# Fitting a minibinder to 4-hydroxybenzoyl-CoA thioesterase

The starting design is an 87-residue minibinder that lays its first strand along an exposed strand of the target, 4-hydroxybenzoyl-CoA thioesterase from Betaproteobacteria.

Target sequence: MPSVNESAPGTFSFPVRVYYEDTDTAGVVYYAGYLRFLERGRTEWLRALGVGQFRLAQEAGIVFAVRSLNIEYLKPARLDDVLTVLTELTLPGRAQVTLKQRIERDGETLVEASVRIACLNTKTMKPAALPAALRNKMGAS

Starting binder: DDDDYRMRLQGEFEPIGDNTLRITIRITYADGDQPVYTVTFEFPNPYAALRDPEEVLRAIAREIGAEYFNEEQWRAVRDMFRGFFRV

This is the structural model for those sequences.
Amino acid sequence: MPSVNESAPGTFSFPVRVYYEDTDTAGVVYYAGYLRFLERGRTEWLRALGVGQFRLAQEAGIVFAVRSLNIEYLKPARLDDVLTVLTELTLPGRAQVTLKQRIERDGETLVEASVRIACLNTKTMKPAALPAALRNKMGAS
Amino acid sequence: DDDDYRMRLQGEFEPIGDNTLRITIRITYADGDQPVYTVTFEFPNPYAALRDPEEVLRAIAREIGAEYFNEEQWRAVRDMFRGFFRV
Repeated sequence: MPSVNESAPGTFSFPVRVYYEDTDTAGVVYYAGYLRFLERGRTEWLRALGVGQFRLAQEAGIVFAVRSLNIEYLKPARLDDVLTVLTELTLPGRAQVTLKQRIERDGETLVEASVRIACLNTKTMKPAALPAALRNKMGAS
Repeated sequence: DDDDYRMRLQGEFEPIGDNTLRITIRITYADGDQPVYTVTFEFPNPYAALRDPEEVLRAIAREIGAEYFNEEQWRAVRDMFRGFFRV
């Protein structure tokens, strides 16, 4: 059986079903709903790399922050759609990374996004280097 | 219609020195430029302000007026900031 994560090399996939809470009265997903789907995709991407964000803050003193976001809404998703959130590292870095994301329905792209993420020290809230173990798992070594 | 649905939302948060945060918010529809809004705020610690996106959102709303974006656009801007620590 194929796994849910079998996609192009370097691309992580995560399935999302659209529920009533995601939609307006016409059953169309709010613009903000896609942002939440993208965030879930990033969270699960990190989890697949072995990174729980709560533990990272508690044990290493590191949090991630979105430094920039570019999102283009191309076509609407609707109630009961099953979507695939795709996440790919496009630019590694010492204290920042850039991700490309998209949301698809049956191979059709509904949303495209680019996200730049900064690594911050939880106490000072200033830029900090990515933990080396995580950077190695991303393939930045 | 695809043109009626298409929108681009861009947000960038740039700390400048020790006491300034530059925020750029751009919302663009299919065929043209819409008002692009860039604001600069002074915070005692600009990175710490990013931990409380509601304070940043209130500052943006005071500066530009709440009606510059419709409700759905404001919700998207709010969720972008709220996701700041939930990468």

Binder Met7, Leu9, Gly11 and Phe13 make backbone hydrogen bonds to target Tyr73, Ile71, Leu69 and Arg67, respectively. Just ahead of this strand, binder Tyr5 nestles against target Tyr31 and Tyr73. The binder's third helix runs past target Tyr31, Ala32 and Arg36, and its terminal Val87 reaches target Leu46, Phe64 and Ile117.

All structures here are models, so read every effect on binding as a prediction rather than a measurement. Each step makes one or more swaps in the template, the best design so far, and is compared with it.

## The paired strand and the binder's tail

What does L9S/Y47L do in the binder's first strand and first helix? Predicted binding is weaker, and the starting design stays as the template. Binder Leu9 rests on target Ile71, and binder Tyr47 on target Met125 and Lys126. With both made smaller, the model finds no reliable placement for the binder. Lost nonpolar cover is a plausible cause, but neither swap can be blamed alone.

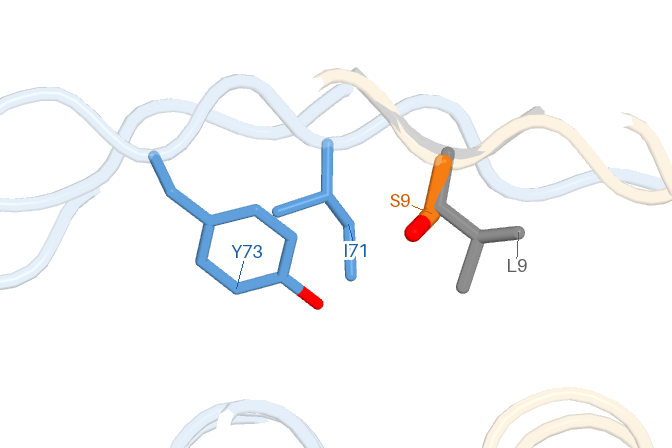
L9S near target Ile71 and Tyr73, with the old side chain gray, the new one orange and target residues blue. In every panel, a dashed line is a polar contact in that particular model; some don't hold up in repeat predictions, and the text doesn't count them.

How does F84E/R86M fare near the binder's C-terminus? The calculation has no real preference, so the pair is set aside. Binder Phe84 lies against target Val66 and hydrogen-bonds to its backbone, whereas Glu84 forms a salt bridge with target Arg42. Binder Arg86 only grazes target Glu39, and Met86 finds no lasting partner. The new charge pair may offset what the ring supplied.

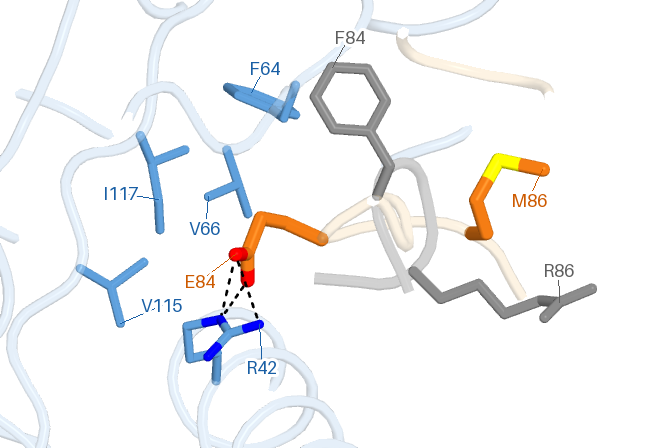
F84E/R86M among target Arg42, Phe64, Val66 and Ile117, with the old binder overlaid on the new pose.

What happens with F13D, farther along the first strand? It is disfavored by the calculation and dropped. Binder Phe13 both hydrogen-bonds to target Arg67 and leans against it. Aspartate might seem a natural partner for arginine, yet the binder no longer settles into a dependable pose. The site probably needs a broad side chain, and aspartate is also a poor strand former.

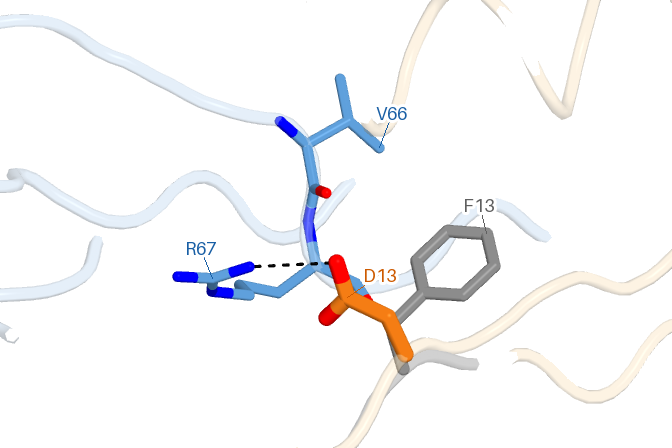
F13D beside target Val66 and Arg67.

Does M7K make a difference at the start of that strand? Predicted binding is essentially unchanged, and methionine stays. Like Met7, binder Lys7 lies against target Tyr31 and Tyr73 and keeps the backbone bond to Tyr73. Lysine's long hydrocarbon stem can presumably stand in for methionine against these rings.

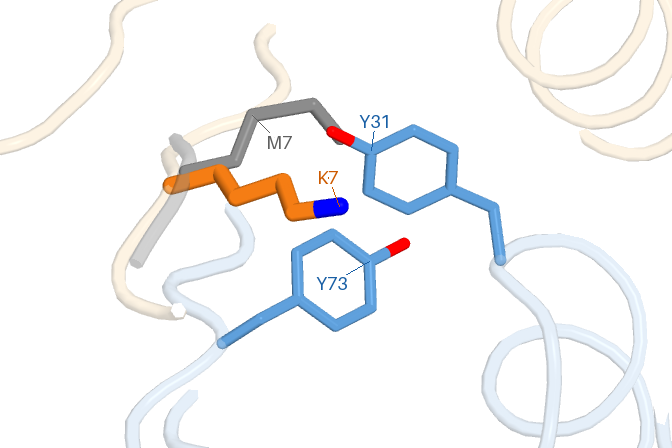
M7K with target Tyr31 and Tyr73.

What about R86S in the tail? The swap is computed to be neutral and is not kept. Binder Ser86 brushes target Glu39, Thr43 and Gln53, where arginine only brushed Glu39. With so little contact to begin with, there seems to be little to lose.

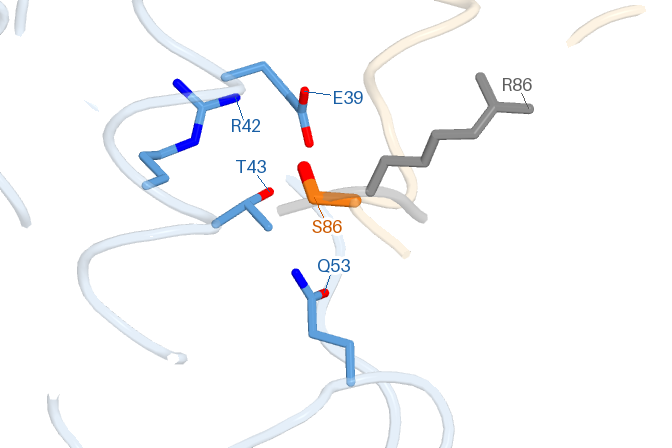
R86S near target Glu39, Arg42, Thr43 and Gln53.

## A flanking loop, the strand's middle and the third helix

How does D18N fare in the loop after the first strand? The calculation is indifferent, and the template stands. Aspartate and asparagine at binder position 18 both sit at the fringe of target Lys126. Such a loose, peripheral pairing evidently gains little from the negative charge.

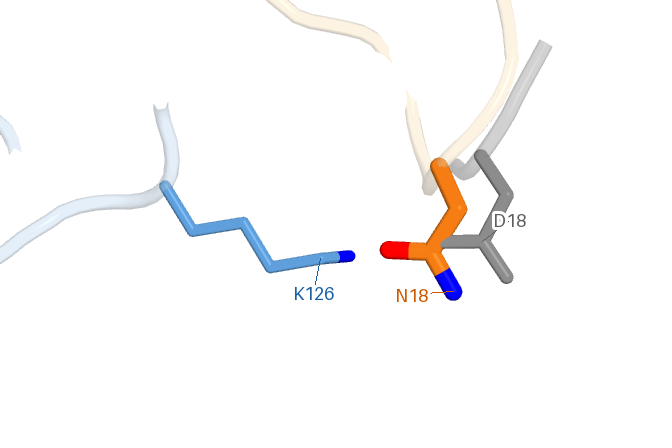
D18N near target Lys126.

What comes of G11A, in the middle of the paired strand? Predicted binding is stronger, and this design becomes the template. Binder Ala11 makes the same backbone bond to target Leu69 as glycine. Elsewhere, binder Ala48, Leu50 and Arg51 gain contact with target Met125, Ala65 and Val63, respectively, while a few others loosen, including binder Leu9 on target Ile71. The local contacts do not explain the gain, though alanine may steady the strand by restricting its backbone.

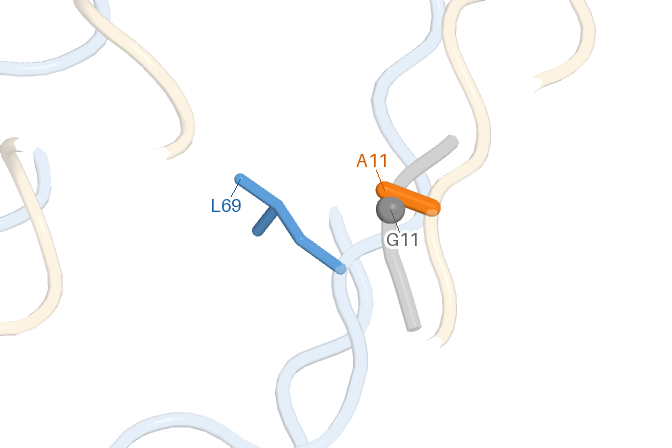
G11A opposite target Leu69.

What follows from A76L/V87F, in the third helix and at the chain's end? The pair is favored by the calculation, and both swaps join the template. Binder Ala76 hardly reaches target Tyr31 and Leu35, but Leu76 presses against both and against Ala32. Binder Phe87 gives up valine's contact with target Ile117 and only skims Gln53 in this model. Filling the nonpolar patch with leucine is an appealing explanation, but the two swaps are not tested separately.

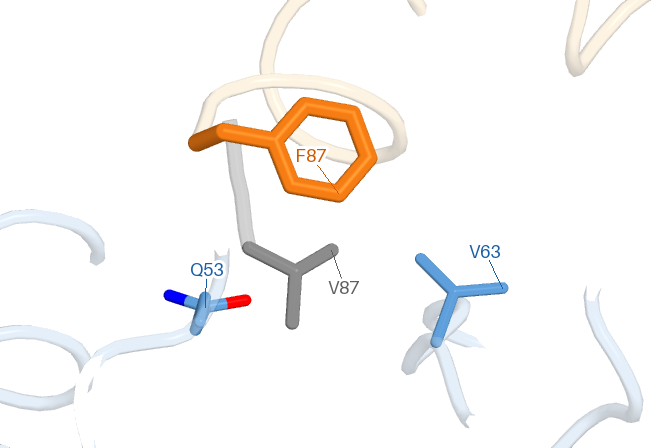
V87F near target Gln53 and Val63, with the old binder overlaid on the new pose.

## Along the strand and around the rim

Does Q10M matter, next door to binder Ala11? Predicted binding holds level, so glutamine remains. Either side chain makes only glancing contact with target Leu69 and Asn70. Neighboring side chains in a strand point opposite ways, and this one appears to face nothing that rewards a greasier residue.

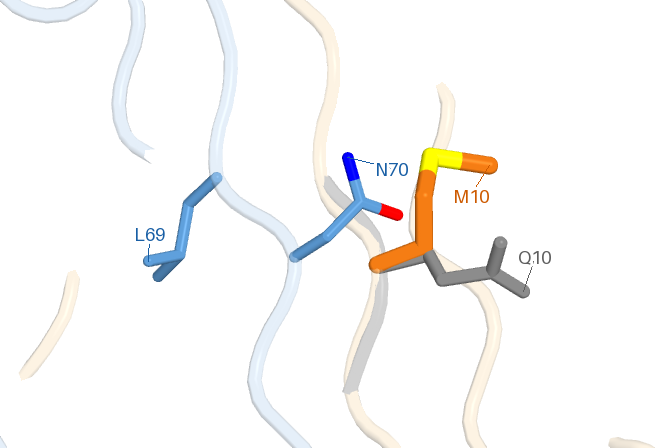
Q10M across from target Leu69 and Asn70.

How does the tail respond to R86V? The swap is neither favored nor disfavored, and it is left out. Binder Arg86 is marginally in touch with target Glu39 and Gln53, and valine with Gln53 alone. As with methionine and serine, removing the charge has no clear cost.

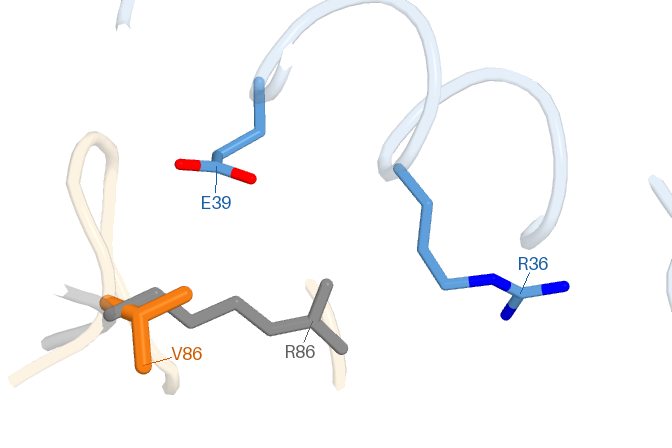
R86V with target Arg36 and Glu39.

What does T40E do on the binder's third strand? It is computed to make no appreciable difference, and the template is unchanged. Neither threonine nor glutamate at binder position 40 makes sustained contact with the target, so the added charge probably just faces solvent.

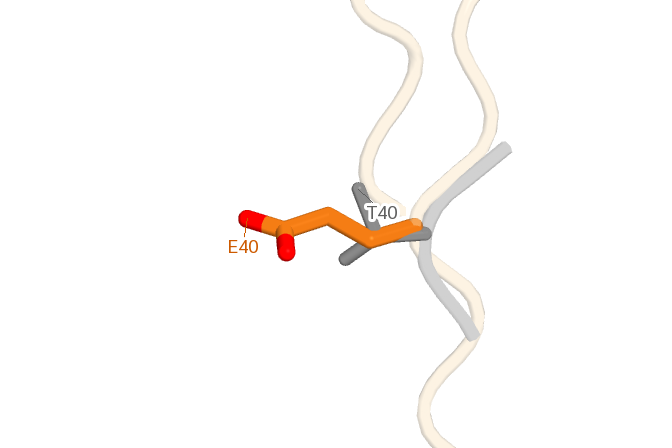
T40E, with no target residue close enough to be drawn.

What is the effect of L9R, back on the paired strand? Predicted binding is much weaker, and leucine stays. Binder Arg9 keeps the backbone bond to target Ile71 but leaves its side chain for target Tyr31 and Tyr73. Binder Leu76 also loses touch with target Ala32, and binder Met80 with target Leu35. A charge in this nonpolar seam is probably costly to bury and may disturb the helix beside it.

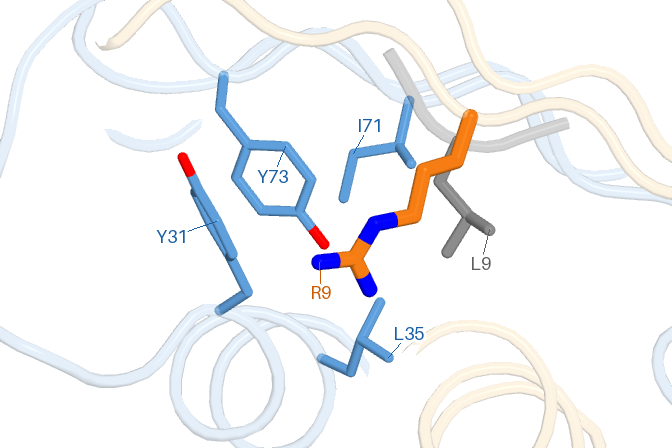
L9R among target Tyr31, Leu35, Ile71 and Tyr73.

How does L9W/F13W fare on the same strand? The calculation rates it about equal to the template, which is retained. Binder Trp9 covers target Leu69 and Ile71. Binder Trp13 keeps phenylalanine's hold on target Arg67 and adds a hydrogen bond to the backbone of target Val66. Some contacts are lost, including that of binder Pro15 with target Arg67. Both positions seem to accept large, mostly nonpolar side chains, though the extra bulk brings no net gain.

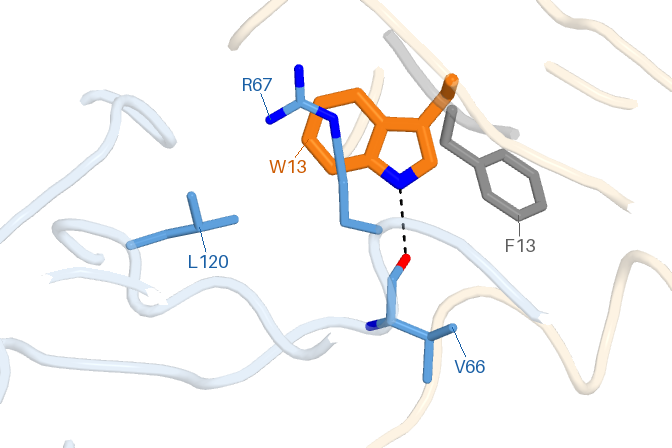
F13W beside target Val66, Arg67 and Leu120.

Does E12N change anything? Predicted binding is much the same, and the swap is not adopted. Binder Glu12 rests on target Ser68 and forms a salt bridge with target Arg116, while asparagine only just reaches target Arg67 and Ser68. The bridge appears dispensable, perhaps because water competes well for exposed charges.

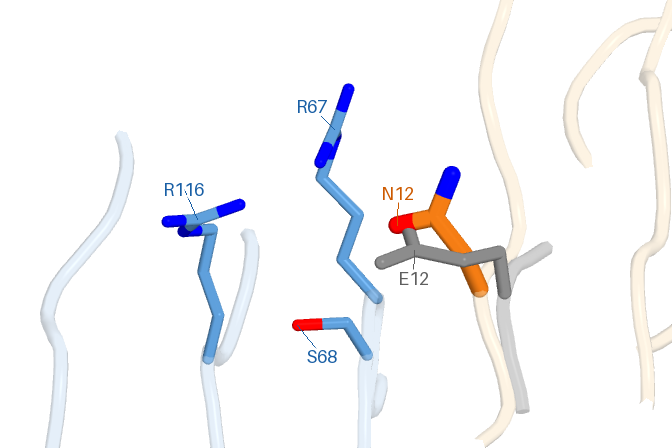
E12N near target Arg67, Ser68 and Arg116.

What about Q10N, which shortens the side chain by one carbon? It is computed to be neutral, and glutamine again stays. Binder Asn10 forms a hydrogen bond with target Asn70, which glutamine merely grazes. The new bond may do little more than replace one to water.

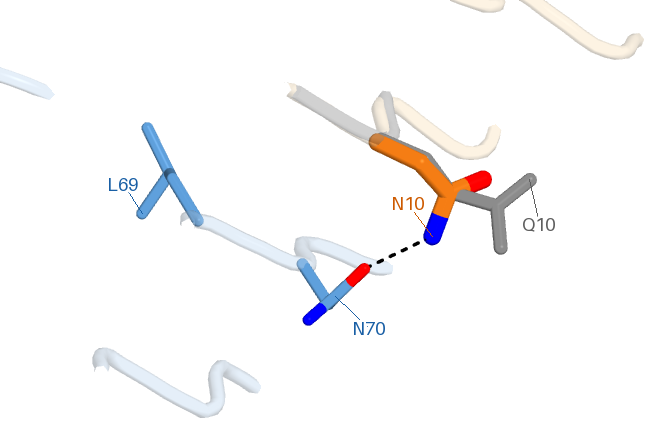
Q10N opposite target Leu69 and Asn70.

## Around target Tyr31 and its helix

How does M7E turn out? The swap is computed to be unfavorable and is discarded. Binder Glu7 keeps the backbone bond to target Tyr73 and hydrogen-bonds to target Tyr31, but no longer lies against their rings as methionine does. Since lysine preserves that packing and is tolerated, the trouble is probably lost hydrocarbon contact or the negative charge, rather than charge of any kind.

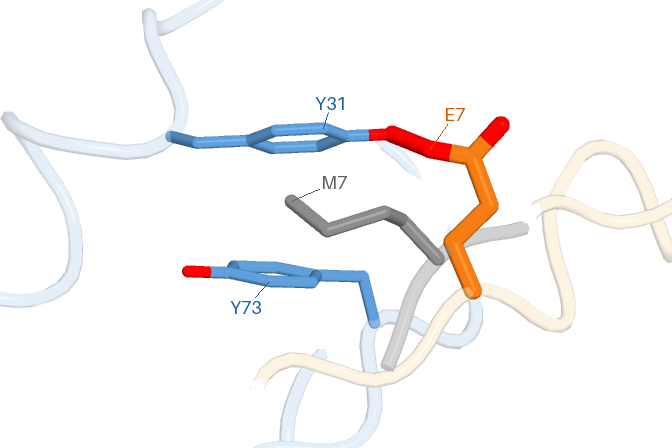
M7E with target Tyr31 and Tyr73.

What results from Y5M/M80W, in the opening loop and the third helix? The calculation disfavors the pair, so neither swap is kept. In this comparison binder Tyr5 only skims target Tyr73 and Leu74, while Met5 spreads across both, along with Tyr31, Lys75 and Pro76. Binder Met80 spans target Leu35 and Leu69, but Trp80 holds only Leu35, and binder Leu76 slips off target Ala32. A rigid tryptophan may fit poorly under the helix, although its effect cannot be separated from that of Met5.

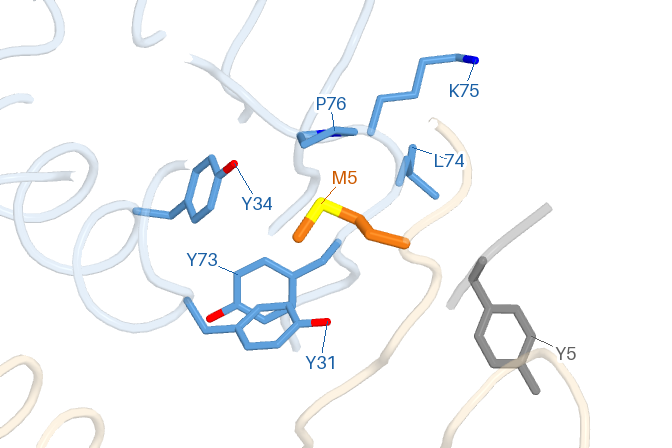
Y5M near target Tyr31, Tyr73, Leu74, Lys75 and Pro76, with the old binder overlaid on the new pose.

What does D79A do in the third helix? Predicted binding is much stronger, and the swap enters the template. Binder Asp79 sits against target Ala32 and forms a salt bridge with target Arg36, whereas alanine only lightly touches target Ala32 and Leu35. Elsewhere, binder Phe13 gains packing on target Val66, binder Phe84 a backbone bond to it, and binder Tyr5 contact with target Leu74, though binder Met80 leaves target Leu35. Holding a carboxylate beside a nonpolar patch may cost more than the salt bridge repays, and alanine also suits a helix better.

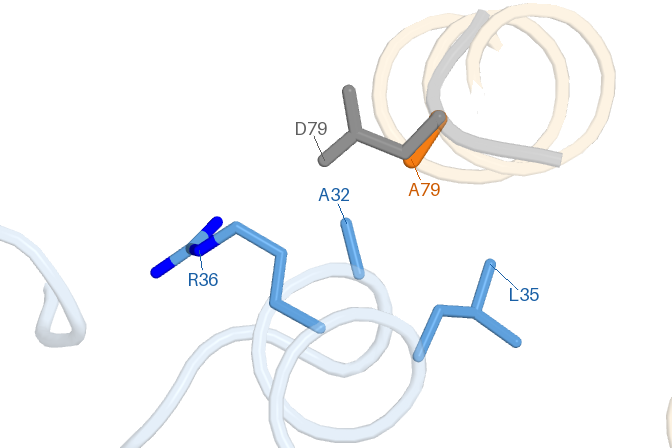
D79A beside target Ala32, Leu35 and Arg36.

## The assembled interface

The best design overall carries G11A/A76L/D79A/V87F, and its predicted binding is much stronger than that of the starting design.

Final binder: DDDDYRMRLQAEFEPIGDNTLRITIRITYADGDQPVYTVTFEFPNPYAALRDPEEVLRAIAREIGAEYFNEEQWRLVRAMFRGFFRF

Its interface is modeled with confidence and retains the strand pairing. Binder Phe87, which made little contact when introduced, now sits in a largely nonpolar pocket that includes target Trp45, Leu46, Phe64, Val97, Leu99, Ile117 and Met138. Binder Arg86 now forms a salt bridge with target Glu39.

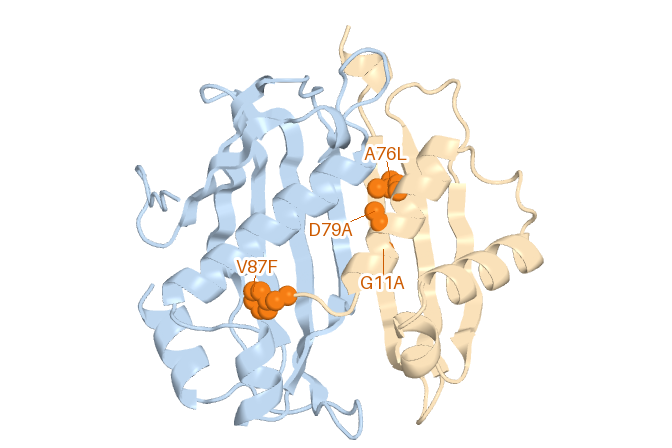
The final complex, with the target pale blue, the binder pale orange and side chains that differ from the start shown as orange spheres.

## What this target wants

The predictions favor a binder strand paired with the target from Arg67 to Tyr73. Along it, they favor a long hydrocarbon stem at binder position 7, a sizable nonpolar residue at 9, alanine over glycine at 11 and an aromatic ring at 13.

On the third helix, they favor alanine over aspartate at binder position 79, even at the price of a salt bridge. Leucine at 76, against target Tyr31, Ala32 and Leu35, and phenylalanine at 87 are favored as a pair. Binder positions 10, 12, 18, 40 and 86 tolerate the swaps tried, so they appear to carry little of the interface.

The calculations argue against arginine at binder position 9, acids at 7, 13 and 79, and the combinations L9S/Y47L and Y5M/M80W. Overall, they favor a steady strand and well-covered nonpolar patches over additional polar contacts at the rim.